The starting design is a 119-residue nanobody (VHH) that sits against a largely helical face of a DUF1841 family protein from Thermoanaerobacterales. The structures and effects described here are computed predictions, not measurements, and real binding may differ.

Target: MSNKYLRKSLLQVINNQIRNNDPPCTKQTFERLVKTSYPQKRAKEMIAAVLIEEMFYIMKQNKPFDEESFCKKLNDLG

Starting design: QVQLVESGGGLVQPGGSLRLSCAASGSDFVGVSTGWYRQAPGEQRESVASMDFLGKTKYADSVKGRFTISRDNAKNTVALQMNSLKPEDTAVYYCHARTLTYRRAEDYWGQGTQVTVSS

This is the structural model for those sequences.
């Protein structure tokens, strides 16, 4: 993703998910990735890529955020 | 929490131009899409123009070629340039954003700004 404003916004959302432990899968995934050798910045970028996929579905399907789908994809990272 | 504030509405003669602006404020969200809707008295609210997070635009047929949506990501604003205005464009115009906060996708609406096209 080359849009620096989109990237900044995505990282803010991810930081808030981690800070609030909501959804819990984001913090769990972040900690797992860091523990298995990814730098913190890389771990957040990997999570951001999944969030972009979910944004695409929200846009195309005019549907609410699907936490279950998001969390399943996060569990597959690493 | 996201707040949307419109400006730029008013009274204009047929053939004239107006520029609406919508400022989004709040933190910890990413915009999935943003756009403009309008509602005339006795009518249903209709989509006028939209822009997605990739920058792709869509326009209602009735405004195509006359209206242009644009976004300034640095200022977190979206604008609607309305040219060649007609009496049938008279309506309350609403800014809309579909956002993704850390918890869920949500729709936000501005308070609306009146556009009146009249001799």
């Amino acid at each position: 993703m080359s849009n620096k404003y989109l990237r900044k916004s995505l990282l803010q959302v991810i930081n808030n998910q981690i800070r609030n432990n909501d959804p819990p899968c984001t913090k769990q995934t972040f900690e797992r990735l860091v523990k298995t050798s990814y730098p913190q910045k890389r771990a957040k970028e990997m999570i951001a890529a999944v969030l972009i996929e979910e944004m695409f579905y929200i846009m195309k399907q005019n549907k609410p955020f699907d936490e279950e789908s998001f969390c399943k994809k996060l569990n597959d990272l690493g | 929490q996201v707040q949307l504030v419109e400006s730029g509405g008013g009274l204009v003669q047929p053939g004239g131009s107006l520029r609406l602006s919508c400022a989004a404020s709040g933190s910890d969200f990413v915009g999935v899409s943003t756009g403009w809707y309008r509602q005339a008295p006795g009518e249903q609210r209709e989509s006028v123009a939209s822009m997605d997070f990739l920058g792709k635009t869509k326009y209602a047929d009735s405004v195509k070629g006359r209206f242009t949506i644009s976004r300034d990501n640095a200022k977190n604003t979206v604008a609607l340039q309305m040219n060649s205005l007609k009496p049938e464009d008279t309506a309350v115009y609403y800014c809309h954003a579909r956002t993704l906060t850390y918890r869920r996708a949500e729709d936000y609406w501005g308070q609306g700004t009146q556009v009146t096209v009249s001799s």

Numbering is sequential along each chain, with no antibody scheme applied. The binder's Val30 and Val32 (CDR1) and Phe53 (CDR2) gather around the target's Met55 and nearby nonpolar residues. CDR3 stretches from the target's Ile58 and Phe65 to a polar patch around Gln17 and Asp22, while framework residues Asn73 and Ala74 rest on the target's Tyr5. All mutations are in the binder, and the starting design is the initial running best.

R98L replaces a CDR3 arginine that lies against the target's Ile58 and hydrogen-bonds to its Lys63 backbone. For binding to the target, the mutation is predicted to be very harmful. No reliable pose emerges, possibly because this design depends on a hydrogen bond that leucine cannot make.

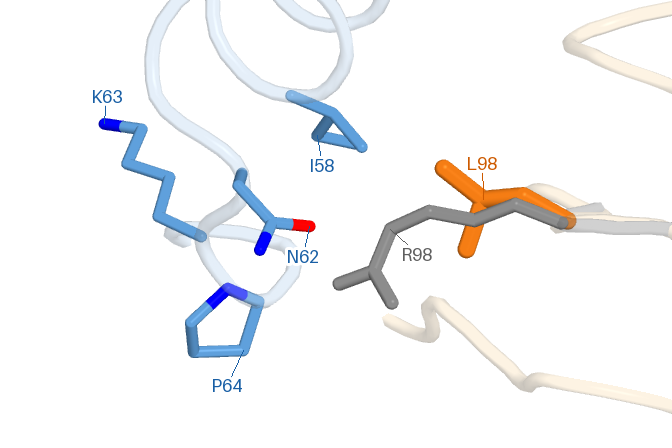
R98L overlaid on the earlier design's pose near target Ile58 and Lys63, with the old side chain gray, the new one orange and target residues blue. Throughout, dashed lines are the polar contacts of just the one model drawn; only those that persist from model to model count as bonds in the text.

R103S removes a CDR3 salt bridge to the target's Asp22. Adding it to the binder should make binding tighter. Ser103 nestles against Asp22 and hydrogen-bonds to it, although the binder's Tyr102 loses contact with the target's Asn20. A short polar side chain may fit here more easily than a long charged one. This variant becomes the running best.

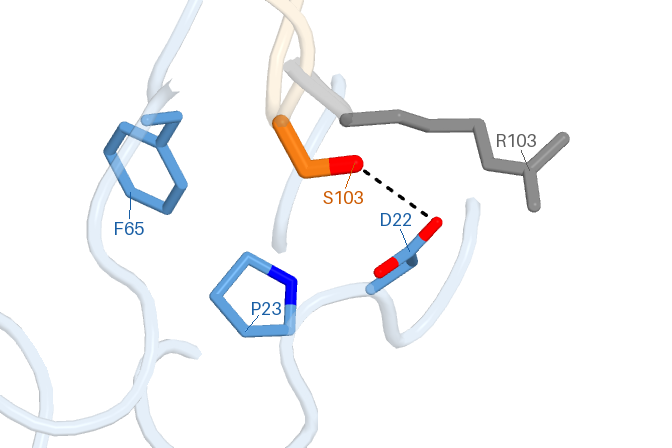
R103S with target Asp22, Pro23 and Phe65.

R98L is tried again with Ser103 present, the arginine still meeting the target's Ile58 and Lys63 backbone. Predicted affinity, with the running best as reference, is roughly maintained. Leu98 only grazes Ile58, and Ser103 packs less against Asp22, but the binder's Asp28 gains a salt bridge to the target's Arg19. That may compensate, and the cost of losing Arg98 appears to depend on the rest of the binder. The mutation is not kept.

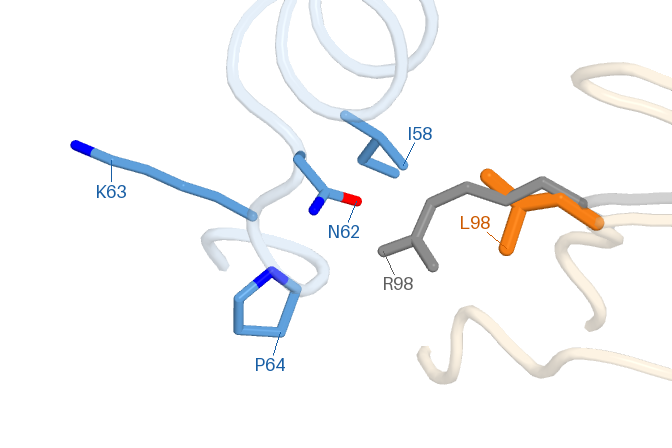
R98L with target Ile58, Asn62 and Lys63.

Y102Q changes a CDR3 tyrosine that touches the target's Asn16, Gln17 and Asp22 and hydrogen-bonds to Gln17 through its backbone. Modelled binding rises. Gln102 keeps the Asn16 and Gln17 contacts and adds hydrogen bonds to Asn20 and Asp22, while Ser103 loses its packing on Asp22. An amide, which both donates and accepts hydrogen bonds, probably suits this polar patch better than a ring. Y102Q joins R103S in the running best.

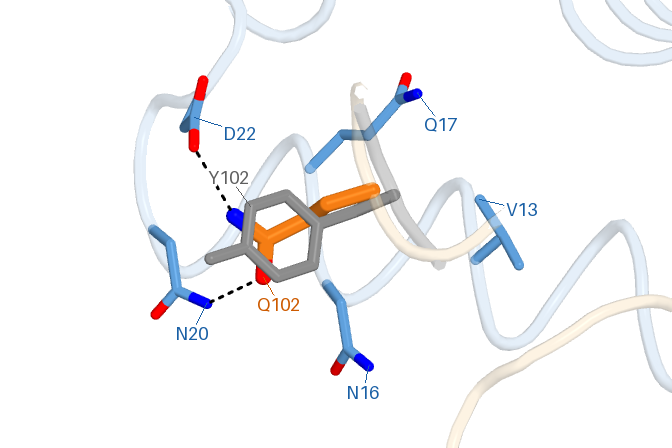
Y102Q with target Asn16, Gln17, Asn20 and Asp22.

S103K puts a positive charge where the serine hydrogen-bonds to the target's Asp22 and now also touches its Phe65. The sequence containing it is expected to bind much more loosely. Lys103 nevertheless forms salt bridges with Asp22 and Glu67 and contacts Pro23 and Phe65, while the binder's Gln102 shifts from Asn16 toward Asp22. The contacts do not readily explain the loss, though both lysine and arginine fare worse here than serine.

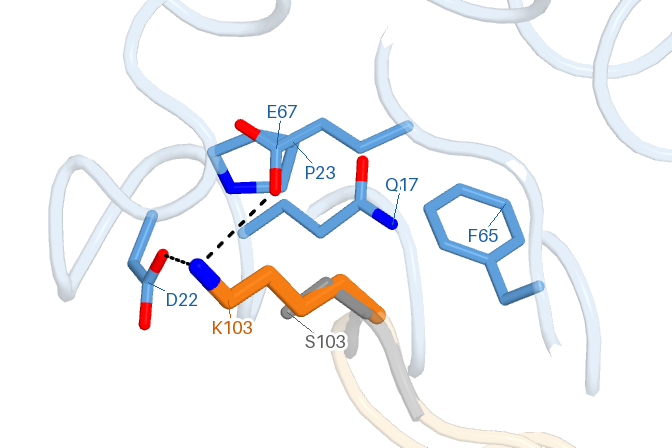
S103K with target Asp22, Pro23, Phe65 and Glu67.

V32I adds a carbon to a CDR1 side chain resting on the target's Met55, Ile58 and Met59. This variant's predicted binding is stronger than that of the running best. Ile32 has the same partners and probably fills the nonpolar space between them more completely. The running best now carries V32I, Y102Q and R103S.

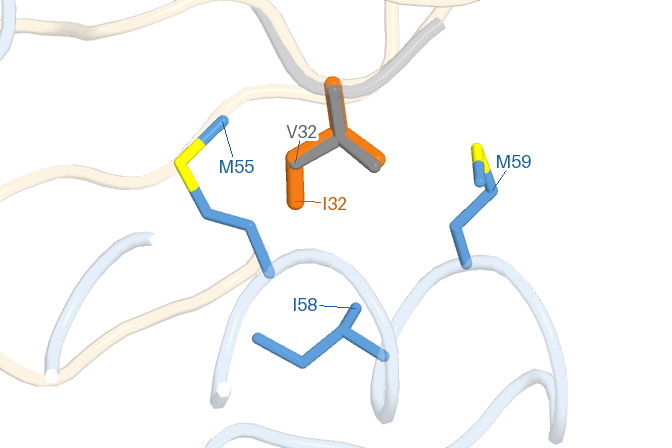
V32I with target Met55, Ile58 and Met59.

V30I makes the same enlargement at a CDR1 valine that meets the target's Ser9, Leu10, Val13 and Met55. The prediction is that it harms binding. Ile30 keeps these partners, and the binder's Leu100 gains contact with Met55, but Arg98 loses a hydrogen bond to the target's Asn62 that is present in the running best. Valine may already fill this site, so that extra bulk nudges the binder out of place.

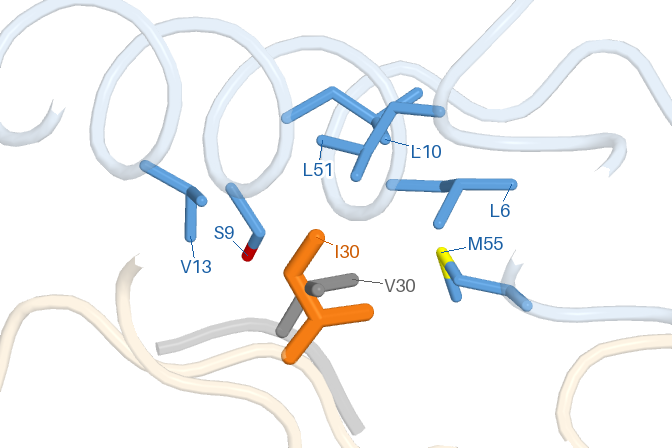
V30I with target Ser9, Leu10, Val13 and Met55.

L100A trims the CDR3 leucine that lies against the target's Leu51 and Phe65. This should make binding far weaker. The complex cannot be modelled with confidence, and alanine is probably too short to reach these nonpolar partners.

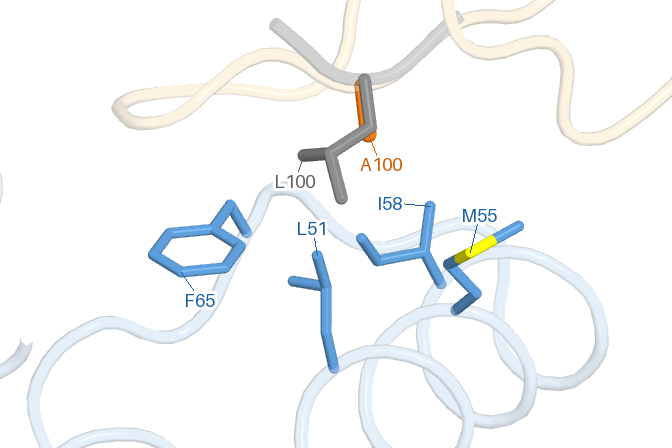
L100A overlaid on the earlier design's pose, with target Leu51, Met55, Ile58 and Phe65.

R98F substitutes an aromatic ring for the arginine, which touches the target's Ile58 and hydrogen-bonds to Asn62 and the Lys63 backbone. Computed affinity decreases sharply, and the pose is uncertain. Lost hydrogen bonds may be only part of the reason, since leucine was tolerated in one background; the rigid ring may also fit poorly.

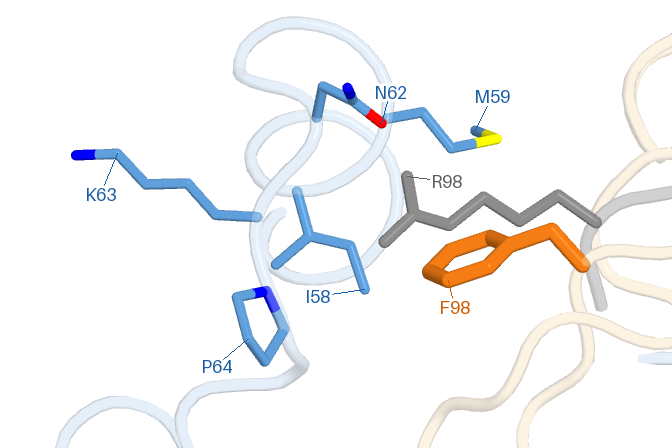
R98F with target Ile58, Asn62 and Lys63.

L100Q places a polar side chain of similar size where the leucine meets the target's Leu51 and Phe65. Predicted binding drops steeply, with no dependable pose. Taken with the alanine variant, this suggests that the position needs both bulk and nonpolar character.

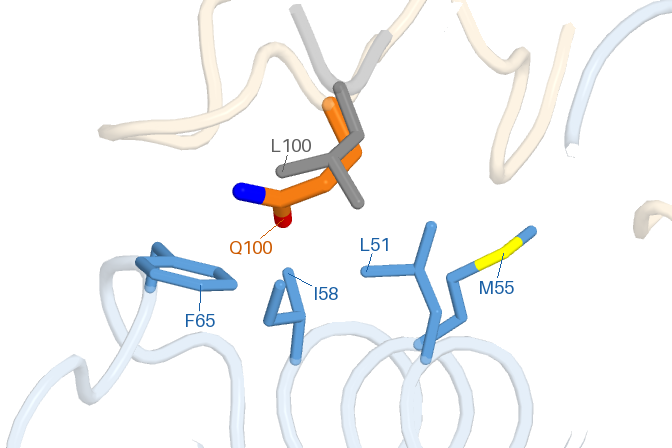
L100Q overlaid on the earlier design's pose, with target Leu51, Met55, Ile58 and Phe65.

R98D reverses the charge of the residue that reaches the target's Ile58, Asn62 and Lys63 backbone. The resulting sequence is predicted to bind far more loosely, and its placement is unresolved. A short carboxylate would cover little of Ile58 and could not donate arginine's hydrogen bonds.

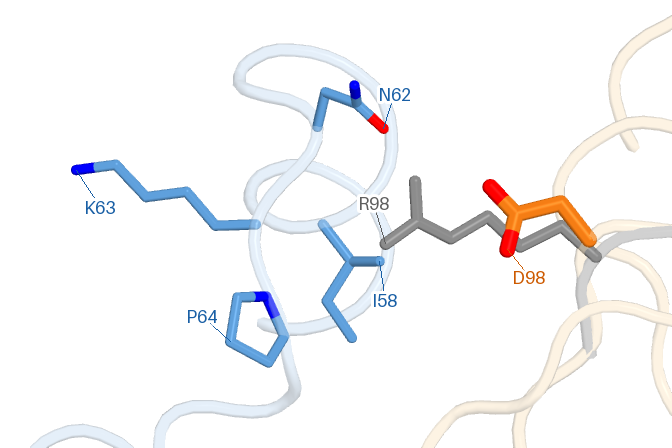
R98D overlaid on the earlier design's pose, with target Ile58, Asn62 and Lys63.

I32P puts proline in place of the isoleucine lying on the target's Met55, Ile58 and Met59. Modelled binding is much weaker than that of the running best, and no convincing pose is found. Proline has less reach, lacks a backbone NH and restricts the chain, so it may distort CDR1 as well as giving up packing.

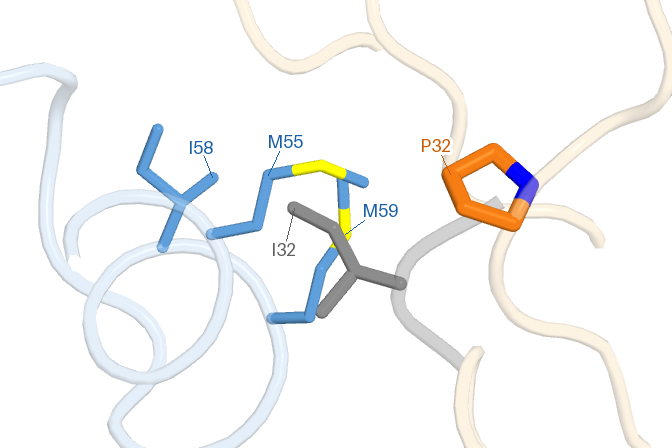
I32P with target Met55, Ile58 and Met59.

S103G removes the side chain that hydrogen-bonds to the target's Asp22 and touches its Phe65. The predicted effect on binding is very harmful. Gly103 merely brushes Gln17 and Phe65, and the Asp22 bond is gone. Smallness alone seems insufficient: serine's hydroxyl probably matters, and glycine may also loosen the loop.

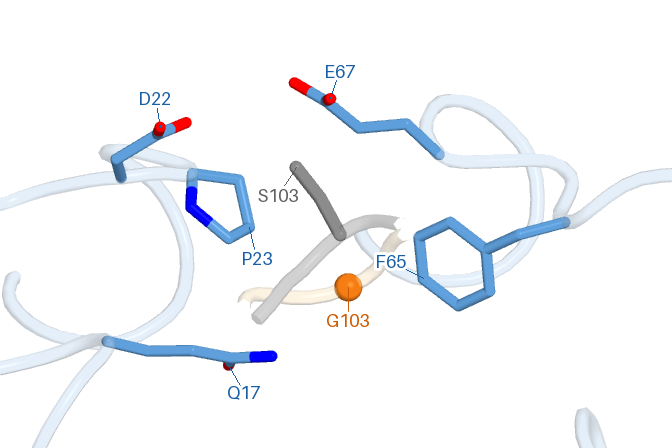
S103G with target Gln17, Asp22 and Phe65.

F53S exchanges the CDR2 ring that covers the target's Leu6, Met55, Phe56 and Met59 for a small polar group. Adding it should weaken binding greatly. The variant has no trustworthy pose, plausibly because serine leaves this broad hydrophobic patch uncovered.

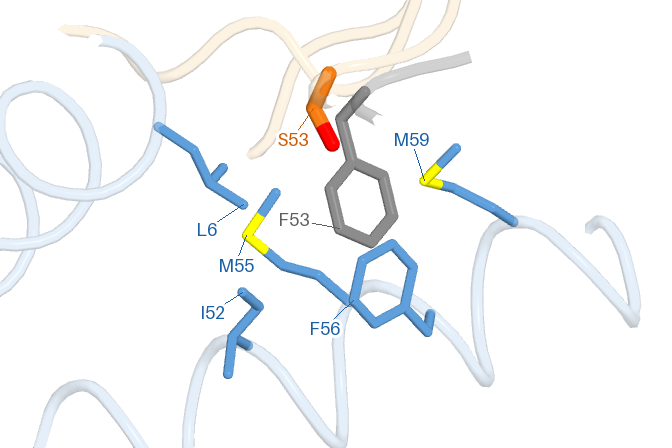
F53S with target Leu6, Met55, Phe56 and Met59.

D28E lengthens an acidic CDR1 side chain that touches the target's Asn16. Expected affinity, relative to the running best, is about the same. Glu28 keeps that contact and adds a salt bridge to the target's Arg19, which may be worth little if water competes for both charges. Asp28 stays.

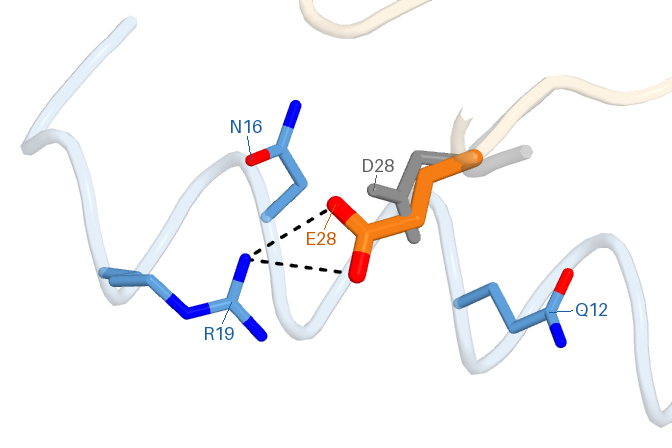
D28E with target Asn16 and Arg19.

R104Y changes a CDR3 arginine that only skims the target's Phe65. Computed binding drops. Tyr104 has equally marginal contact with Phe65, so the contacts offer no explanation; an effect on loop shape or overall charge is possible.

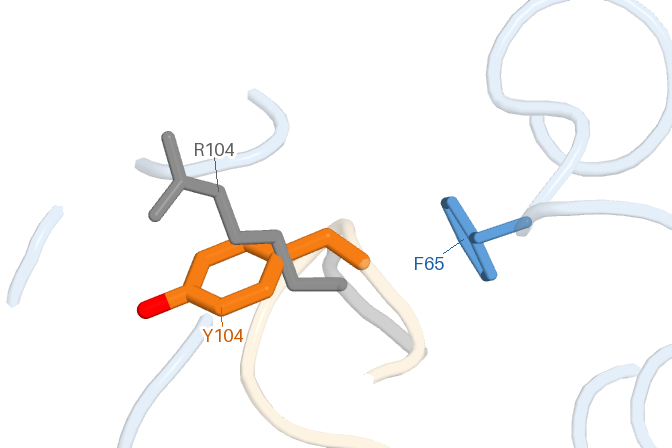
R104Y with target Phe65.

F53M offers a flexible nonpolar chain in place of the ring on the target's Leu6, Met55, Phe56 and Met59. This sequence is predicted to bind much more loosely. Met53 keeps the other partners but misses Leu6, and contact with Met55 is lost by the binder's Ile32 and gained by its Leu100. Hydrophobicity alone seems not to be enough, and the ring's breadth and rigidity probably matter.

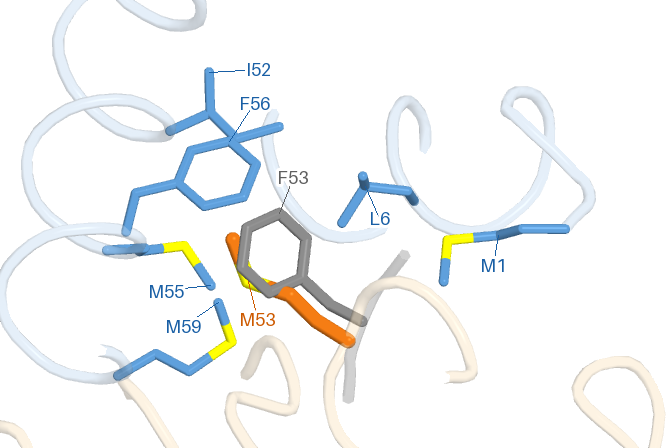
F53M with target Leu6, Met55, Phe56 and Met59.

The best design overall carries V32I, Y102Q and R103S. It is predicted to bind far better than the starting design, with moderate confidence in the modelled interface.

Final design: QVQLVESGGGLVQPGGSLRLSCAASGSDFVGISTGWYRQAPGEQRESVASMDFLGKTKYADSVKGRFTISRDNAKNTVALQMNSLKPEDTAVYYCHARTLTQSRAEDYWGQGTQVTVSS

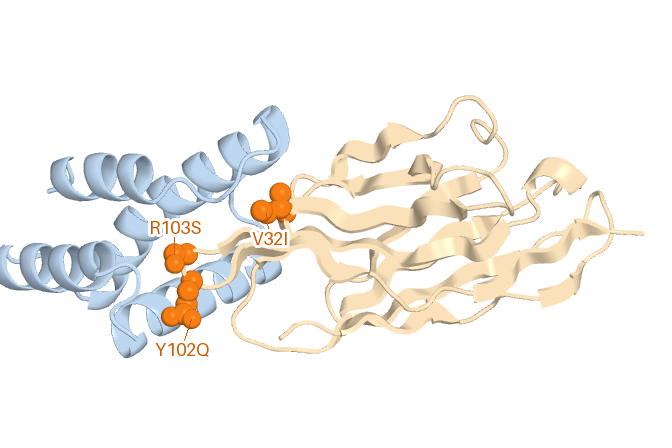
The whole final complex, with the target pale blue, the binder pale orange and the side chains changed by V32I, Y102Q and R103S as orange spheres.

Against this target, the predictions favor closely fitted nonpolar side chains on the surface running from its Leu6 and Met55 to Leu51 and Phe65. In the binder, that means an aromatic Phe53, Leu100, isoleucine at 32 and the smaller valine at 30. Arg98 is the safest choice beside the target's Ile58, Asn62 and Lys63, although leucine is tolerated in one background. The polar patch from the target's Asn16 to Asp22 favors neutral hydrogen-bonding groups, supplied by the binder's Gln102 and Ser103.

The predictions argue against small or polar residues at binder positions 53 and 100, methionine at 53, proline at 32, extra bulk at 30, phenylalanine or aspartate at 98, and tyrosine at 104. At 103 they disfavor both glycine and long basic side chains. Added salt bridges, whether to the target's Arg19 or its Asp22 and Glu67, bring no net predicted gain in these variants.